A nanobody binding the WYL domain-containing protein from Thermoactinomycetaceae faces a mixed chemical problem. The site consists largely of strands and loops, where hydrophobic side chains lie among charges of both signs and backbone groups that need hydrogen-bond partners. The structures and binding effects described here are computed, and only experiment could confirm them.

Target sequence: MVDIVLQQAVRKNEPVEIIYMDNRAGAITQRQIRIYRMTAETVKAYCYERQAVRTFRRDHILAAQRGERRRGSRQ

Starting nanobody, numbered sequentially rather than by an antibody scheme: QVQLQESGGGLVQPGGSLRLSCAASGRTFSVLLMSWFRQAPGKEREFVAVASWGGDRTFYADSVQGRFTVSRDDAKNTVYLQMNSLKPEDTAVYYCAITELRGGRIIRTYWGQGTQVTVSS

In silico complex, binder last:
């Protein structure tokens, strides 16, 4: 499910909202990202919450949903 | 300073349902994620579900999607996990967690002590 959502977001050039594990202690964040490219191990994306390009580990993406920008728009 | 009280665990037959609750007390949280994790014997703790602040976005692990529903009552600082169509592989200690965020950064994560769910076949 997660991989399908990420692949669709790349194909359609749409933002995706992810739940990301920042460390192994179960700390999680919610991020809205626009993906530039994916490898088997990583996702390189603009992170709206950090206003920066970040590299995310694919195995740390716990959930994903198609999303709209949450800041400065209709939300 | 923050206390998490979990309840609703127990023994249930396969196909059954349980509703877990976790109430947070001790301070008011304005921006936070309320989540559920679980840990089965011999396994690492795994993510189950999360509700964003205000409860308008919810996310689920693939293994529980369509069977579990997370919700929250912000007035009571309480998160719920409705678990339907339970399977033996759902047997685990379920943990409530609250992640306090500021500017997209984790300030603190608080953990409950856990509640046992046993699905006996």
């Amino acid at each position: 499910m997660v991989d399908i959502v990420l692949q669709q977001a790349v194909r359609k050039n749409e933002p995706v909202e992810i739940i990301y594990m920042d460390n192994r202690a179960g700390a999680i964040t919610q991020r809205q990202i626009r993906i530039y490219r994916m490898t088997a191990e990583t996702v390189k994306a603009y992170c709206y919450e950090r206003q920066a390009v970040r590299t995310f580990r694919r195995d740390h993406i716990l959930a994903a949903q198609r999303g709209e920008r949450r800041r400065g728009s209709r939300q | 300073q923050v206390q998490l009280q979990e309840s609703g665990g127990g023994l249930v037959q396969p196909g059954g349902s349980l509703r877990l609750s976790c109430a947070a007390s001790g301070r008011t949280f304005s921006v936070l994620l309320m989540s559920w994790f679980r840990q089965a014997p011999g396994k690492e703790r795994e993510f189950v579900a999360v509700a964003s602040w205000g409860g308008d976005r919810t996310f689920y692990a693939d293994s529980v999607q369509g069977r579990f529903t997370v919700s929250r009552d912000d007035a009571k600082n309480t998160v719920y996990l409705q678990m339907n169509s339970l399977k033996p592989e759902d047997t685990a200690v379920y943990y409530c967690a609250i992640t306090e965020l500021r500017g997209g950064r984790i300030i603190r994560t608080y953990w409950g002590q856990g509640t046992q769910v046993t699905v006996s076949s």

Initially, the binder's Leu33, Phe37, Phe47, Val50 and Phe59 cover a target surface that includes Ile19, Ile28 and Leu62. Its Arg57 pairs with target Glu17, while CDR3 runs past target residues 27 to 31. Each round makes replacements in the baseline, the best design so far.

After W53Y+R57N+F59N, the predicted affinity is lower, and no reliable binding pose emerges. Trp53 has no stable contact to lose, but the other two CDR2 residues do. Asparagine can supply neither the charge that Arg57 offers target Glu17 nor the ring that Phe59 lays on target Ile19, which may explain the decline.

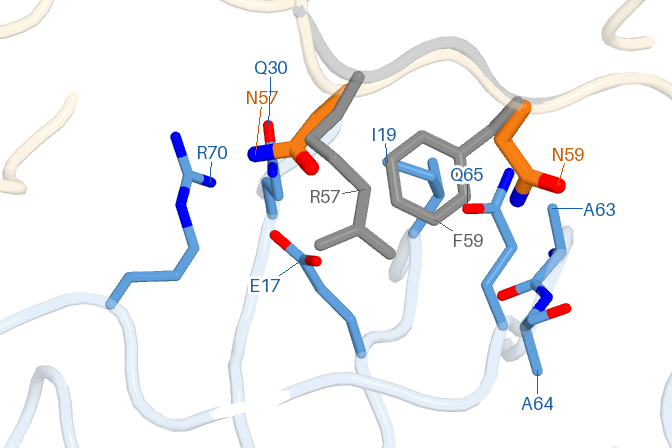
F59N and R57N overlaid on the earlier pose near target Glu17, Ile19 and Gln65, with old side chains gray, new ones orange and target residues blue. The close-ups each come from a single predicted structure, whose polar contacts are dashed; a bond that most other predictions lack is treated as absent in the text.

For L33S+S52Y+G104D, the computed effect on binding is unfavorable, and the pose is uncertain. Serine removes the hydrocarbon that Leu33 rests against target Thr29 and Gln30, and tyrosine adds bulk near Gln30. Aspartate may also constrain the backbone at Gly104, which hydrogen-bonds to target Arg31.

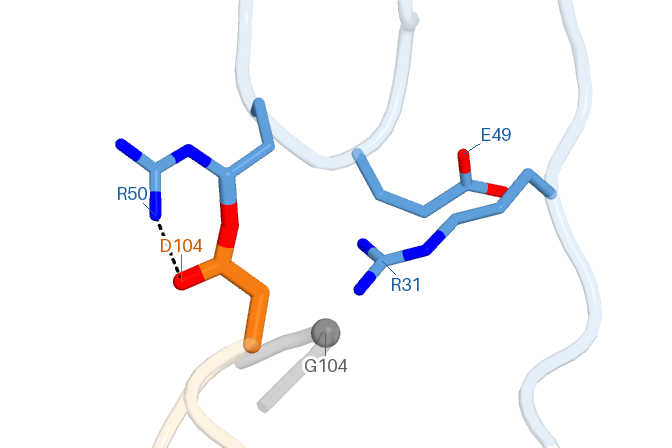
G104D beside target Arg31, Glu49 and Arg50.

With T99F+G104S+I106M, predicted binding moves downward, again without a dependable pose. Thr99 only grazes target Ile28, whereas Gly104 bonds to Arg31 and Ile106 lies against target Asp22, Ala27 and Thr29. Three simultaneous CDR3 changes plausibly disturb the loop's fit.

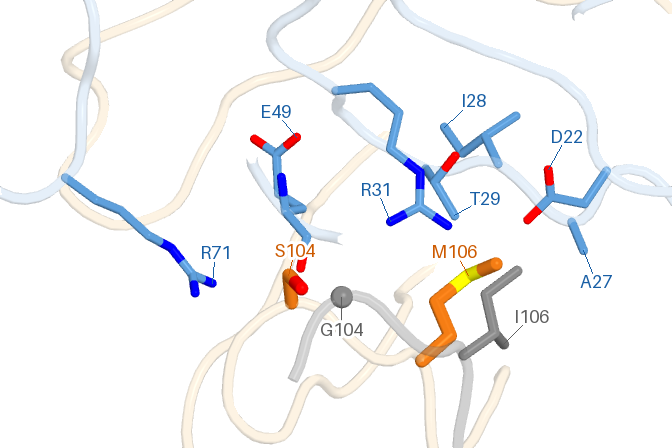
G104S and I106M overlaid on the earlier pose near target Asp22, Thr29 and Arg31.

The S52A+L101E+T109A variant gains predicted affinity and becomes the baseline. Leu101 merely brushes target Thr29, but Glu101 forms a salt bridge with target Arg31. Ala109 settles closer against target Ala27, while position 52 still only skims Gln30. Binder Thr99 also gains a hydrogen bond to the Ile28 backbone, although Phe59 leaves target Gln30. The new charge pair is an attractive explanation, but its share is not isolated.

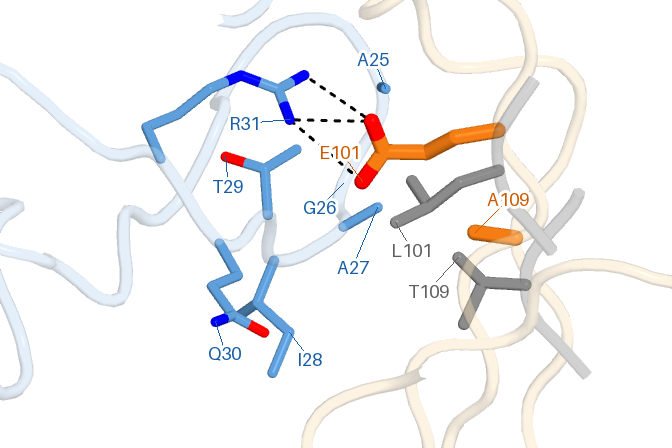
L101E and T109A with target Ala27, Thr29 and Arg31.

Modelled binding after S35I+A52I+T99N deteriorates. Ile35 touches target Ile28 as serine does, Ile52 now presses on target Gln30, and Asn99 preserves the bond to the Ile28 backbone. However, binder Val50 loses Ile28, and Phe37 trades target Met21 for Gly26. The added bulk may displace existing packing.

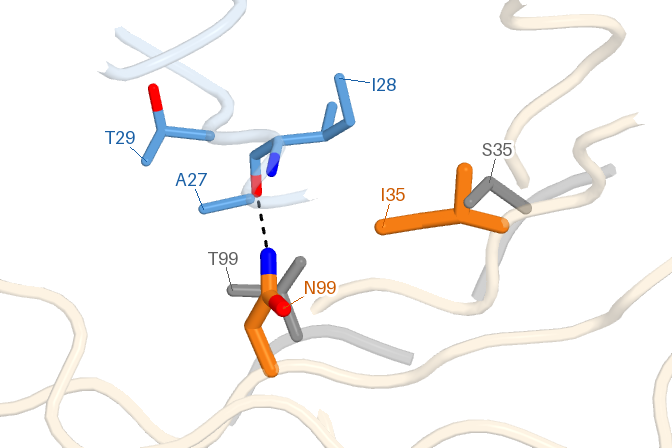
T99N and S35I near target Ala27, Ile28 and Thr29.

Expected affinity after A52S+F59K+I106M is greatly reduced, with no trustworthy pose. Position 52 has little contact at stake, but Phe59 covers target Ile19, Ala63 and Ala64, a patch probably ill suited to a charged lysine. Methionine also replaces the branched Ile106 that fits against target Thr29.

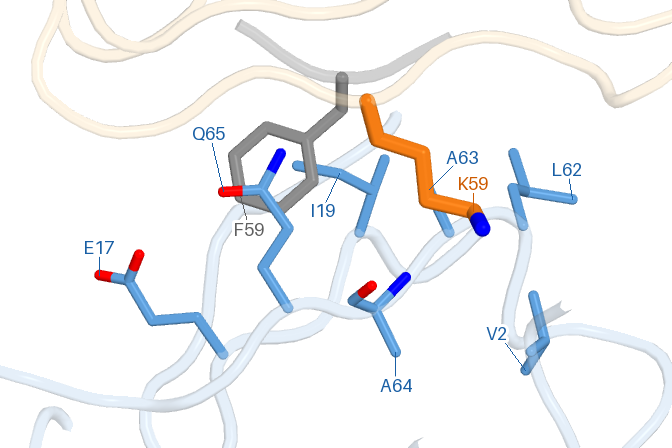
F59K overlaid on the earlier pose near target Ile19, Ala63 and Gln65.

After R57F+T99S+G103A, the computed affinity is much lower. Ser99 keeps the bond to target Ile28, and Ala103 only grazes target Glu49 and Arg50. The conspicuous change is at 57, where phenylalanine gives up arginine's salt bridge to target Glu17 and hydrogen bond to the Arg66 backbone. Neighboring Thr58 loses its backbone bond to target Gln65 too, suggesting that this polar network loosens as a unit.

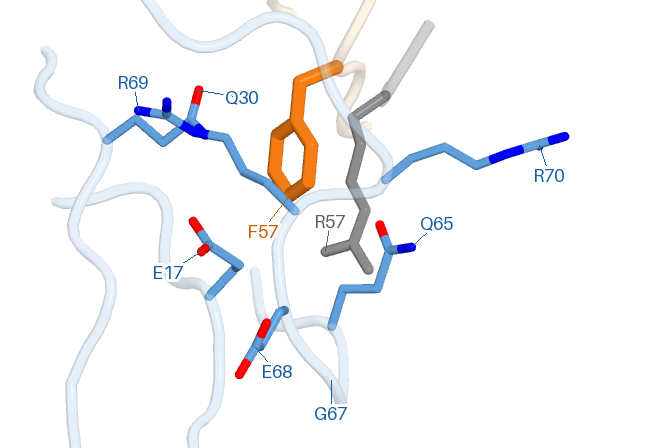
R57F among target Glu17, Gln30 and Gln65.

For L33A+E101L+R108L, the prediction is strongly unfavorable, and no pose is well defined. Arg108 has no lasting target contact. Alanine, however, probably cannot fill the space Leu33 occupies against target Ile28, Thr29 and Gln30, and Leu101 cannot pair with target Arg31.

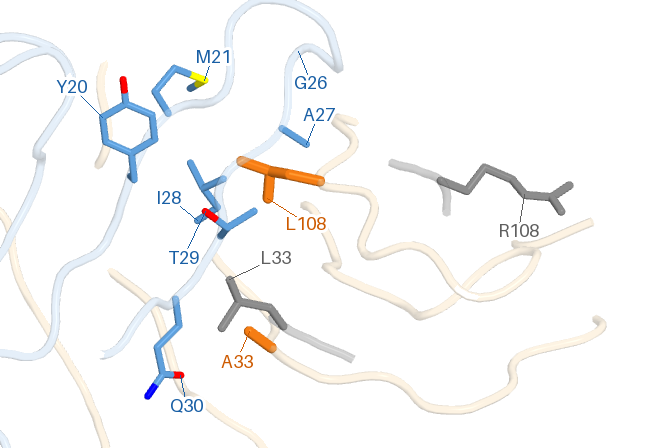
L33A and R108L overlaid on the earlier pose near target Ile28, Thr29 and Gln30.

With A52S+R108Y+A109T, predicted binding moves sharply downward. Contacts at 52 and 108 stay slight or absent, while Thr109 exchanges alanine's packing on target Ala27 for a hydrogen bond to the Ile28 backbone. Meanwhile, binder Glu101 and Gly104 both lose target Arg31, and Val50 loses Ile28. The new bond apparently fails to repay these losses.

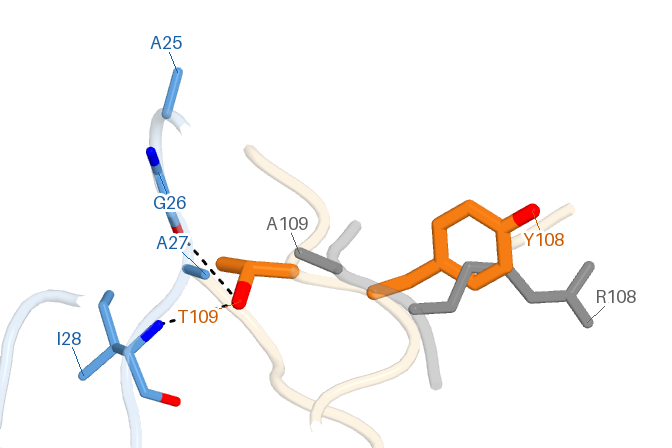
A109T and R108Y near target Ala27 and Ile28.

The S35L+E101N+G104A variant loses much of its predicted affinity. Neutral Asn101 finds no steady partner, and Ala104 lacks glycine's backbone bond, so both links to target Arg31 disappear. Leu35 still touches target Ile28, but binder Val50 and Thr99 lose their hold on it, consistent with crowding.

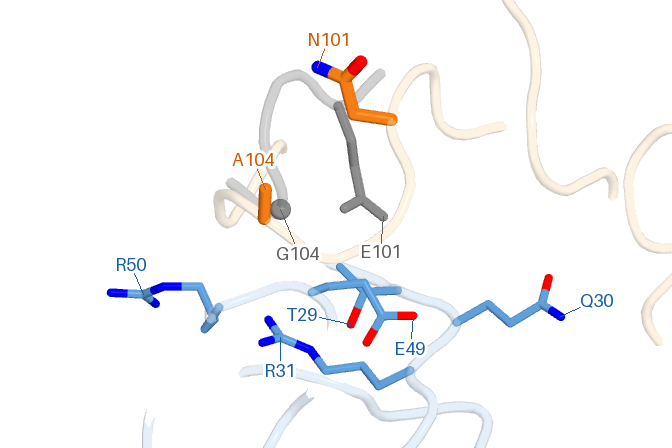
G104A and E101N near target Arg31, Glu49 and Arg50.

Modelled binding after F59M+E101P+R105Y deteriorates markedly, leaving the pose unresolved. Tyrosine removes a possible repulsion between binder Arg105 and target Arg50, though those two also pack together. Any benefit is presumably outweighed as proline abolishes the salt bridge to target Arg31 and methionine replaces the flat ring on target Ile19.

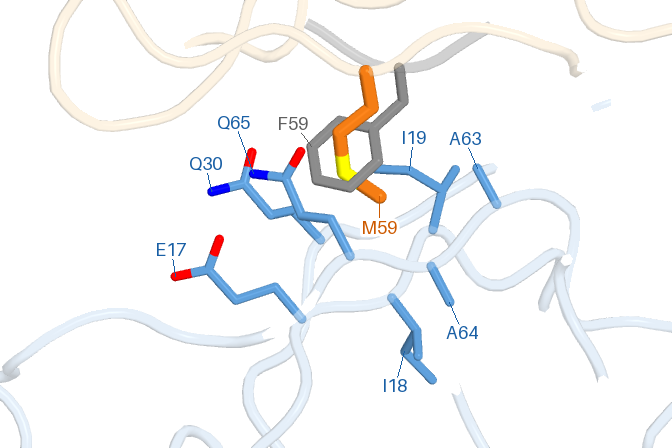
F59M with target Glu17, Ile19 and Gln65.

Computed affinity after A52S+R57K+A109F is greatly reduced, and no convincing pose appears. Lysine retains the charge but lacks the guanidinium group with which Arg57 engages both target Glu17 and the Arg66 backbone. Phenylalanine may equally be too large where Ala109 meets target Ala27, so the cause remains open.

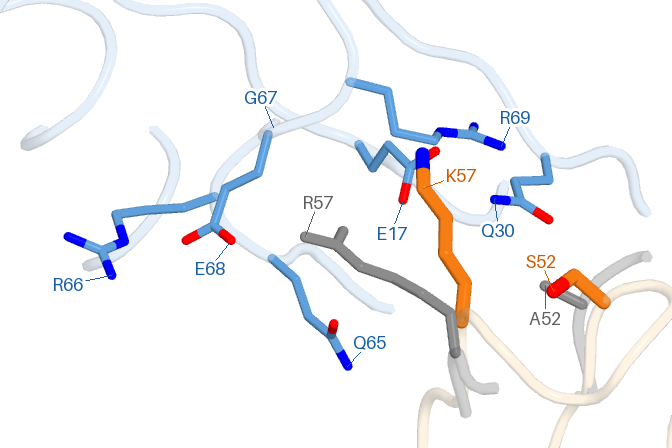
R57K and A52S overlaid on the earlier pose near target Glu17, Gln30 and Arg66.

After S35L+F59W+E101D, the expected affinity is much lower. Trp59 keeps most of phenylalanine's contacts but loses target Glu17. Asp101 keeps the negative charge yet makes no salt bridge to target Arg31, suggesting that reach matters. With Leu35 against target Ile28, binder Val50 and Thr99 again lose that residue.

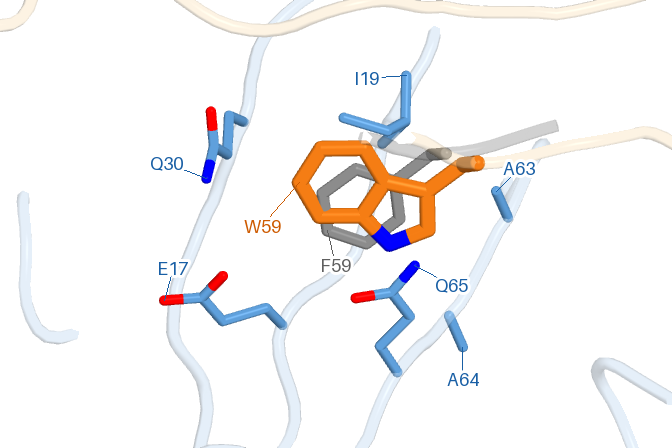
F59W with target Glu17, Ile19 and Gln65.

For L33S+R57F+G104Y, the computed verdict is strongly unfavorable, without a credible pose. All three CDRs are altered at points of contact: Leu33 against target residues 28 to 30, Arg57 at target Glu17, and Gly104 at target Arg31. Their individual costs cannot be separated.

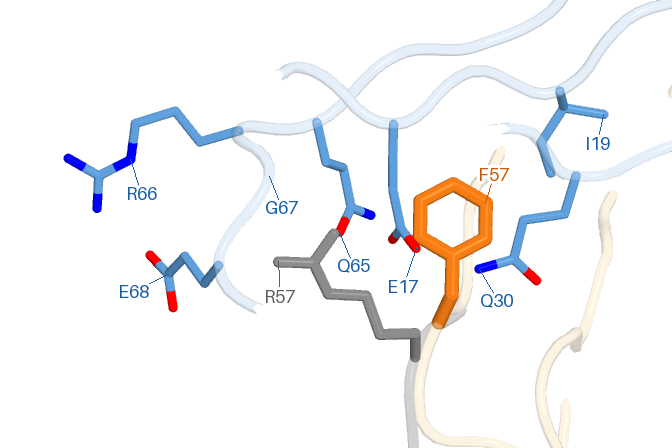
R57F overlaid on the earlier pose near target Glu17, Gln65 and Arg66.

With S35Q+R57D+G104K, predicted binding moves steeply downward, and the pose is indeterminate. In the baseline arrangement, Asp57 would face target Glu17 and Lys104 would lie near target Arg31, both potentially repulsive pairings. Gln35 also brings a larger polar group to target Ile28.

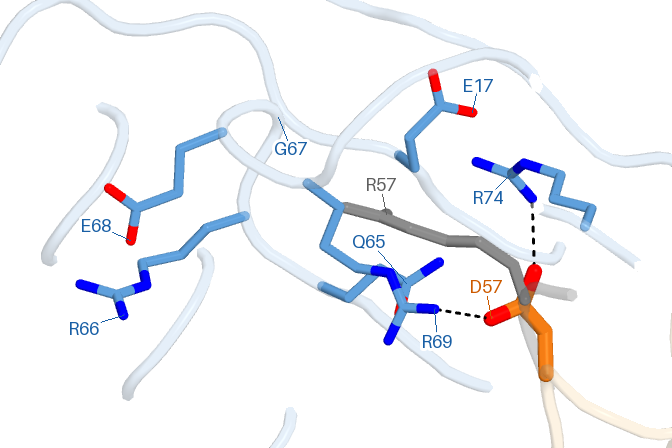
R57D near target Glu17, Gln65 and Arg66.

The W53R+R108Y+A109T variant suffers a large loss of predicted affinity, and its pose shifts. Arg53 gives up tryptophan's glancing contact with target Gln30, Tyr108 finds no partner, and Thr109 only brushes target Ala27. Binder Phe37 and Ile106 lose target Met21 and Ala25, respectively. These modest changes do not readily explain so large a decline.

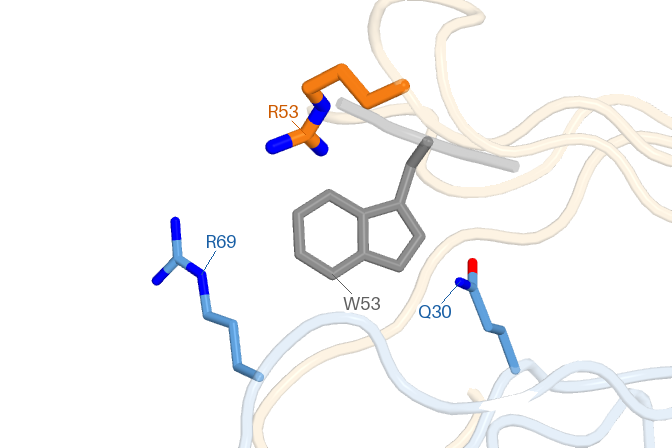
W53R near target Gln30 and Arg69.

Modelled binding after L33W+W53E+R57L deteriorates severely, with no reliable pose. Tryptophan may overfill the space Leu33 occupies beside target Thr29, and leucine cannot reproduce the polar bonds from Arg57 to target Glu17 and Arg66. The effect of an acid at the lightly engaged position 53 is unclear.

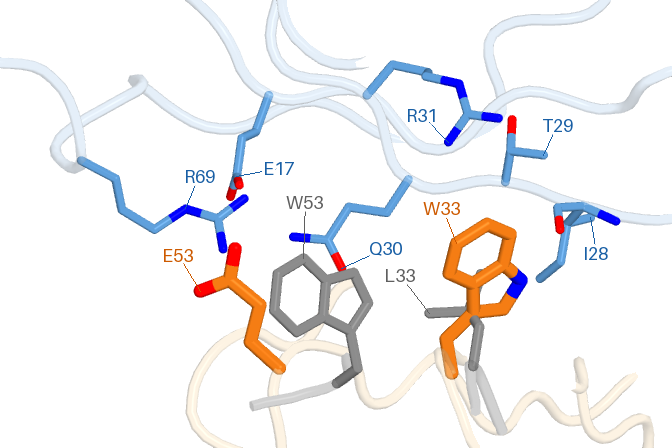
L33W and W53E overlaid on the earlier pose near target Ile28, Thr29 and Gln30.

Predicted affinity after W53K+G54F+T99H is improved, and this variant becomes the baseline. His99 retains threonine's hydrogen bond to the target Ile28 backbone and adds packing on Ala27 and Ile28. Binder Trp111 gains target Gly26, while contacts with target Met21, Ala25 and Ala64 lapse. Lys53 only skims target Gln30 and Phe54 has no steady contact, so histidine is the likeliest contributor, though it is not tested alone. Its polar ring can both bond and pack, which may distinguish it from the earlier Phe99.

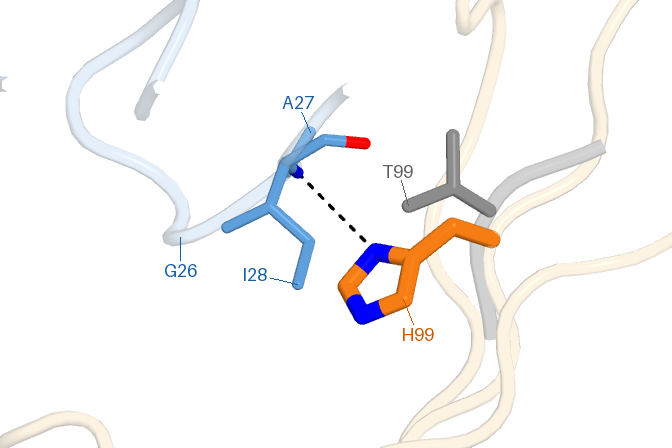
T99H with target Gly26, Ala27 and Ile28.

After F59T+G104Q+I106L, the computed affinity is much lower, and the binder adopts a different pose. Thr59 meets target Leu62 instead of the patch around Ile19, and Gln104 leaves target Arg31 to graze Gln65. Leu106 moves from target Ile28 and Thr29 to Ile19, with a backbone bond to Gln30. The new contacts apparently substitute poorly for the old.

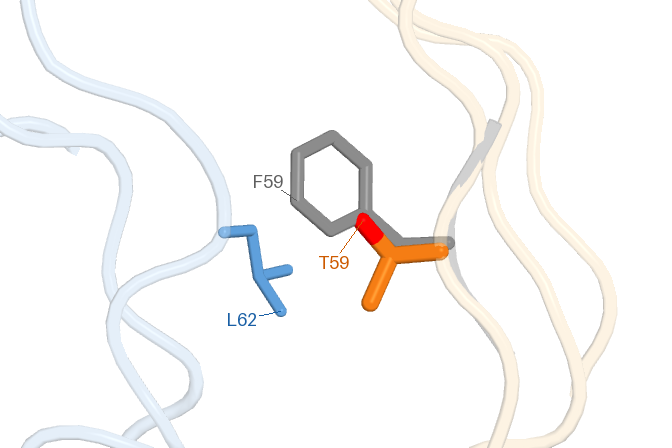
F59T beside target Leu62, with the old binder overlaid on the new pose.

The best design overall carries S52A+W53K+G54F+T99H+L101E+T109A. It is predicted to bind far better than the starting nanobody, with moderate confidence in the modelled interface.

Final sequence: QVQLQESGGGLVQPGGSLRLSCAASGRTFSVLLMSWFRQAPGKEREFVAVAAKFGDRTFYADSVQGRFTVSRDDAKNTVYLQMNSLKPEDTAVYYCAIHEERGGRIIRAYWGQGTQVTVSS

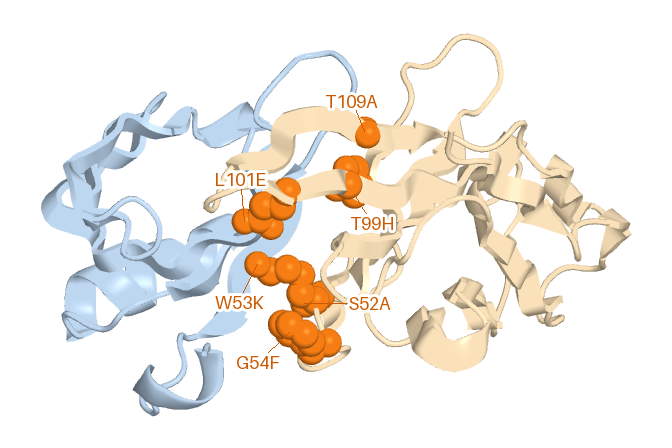
The final complex, with the target pale blue, the binder pale orange and side chains that differ from the start as orange spheres.

For this target, the predictions favor hydrophobic packing flanked by well-placed charges, although every preference is inferred from combined replacements. The binder's Phe47, Val50 and Phe59 cover target Ile19, while the medium-sized Leu33 and Ile106 fit against Ile28 and Thr29. On one flank, Arg57 pairs with target Glu17 and, with Thr58, hydrogen-bonds to the strand at Gln65 and Arg66. On the other, target Arg31 takes the long acidic side chain of Glu101 and a backbone bond from Gly104. Position 99 favors histidine, which both packs on and bonds to target Ile28, and 109 appears to suit a small alanine.

The predictions discourage enlarging Ser35, adding any of the tested side chains at Gly104, and resizing Leu33. Even conservative exchanges, namely lysine at 57, tryptophan at 59 and aspartate at 101, appear only in variants expected to bind much more weakly. Keeping charge or aromatic character seems insufficient here unless length and shape also fit.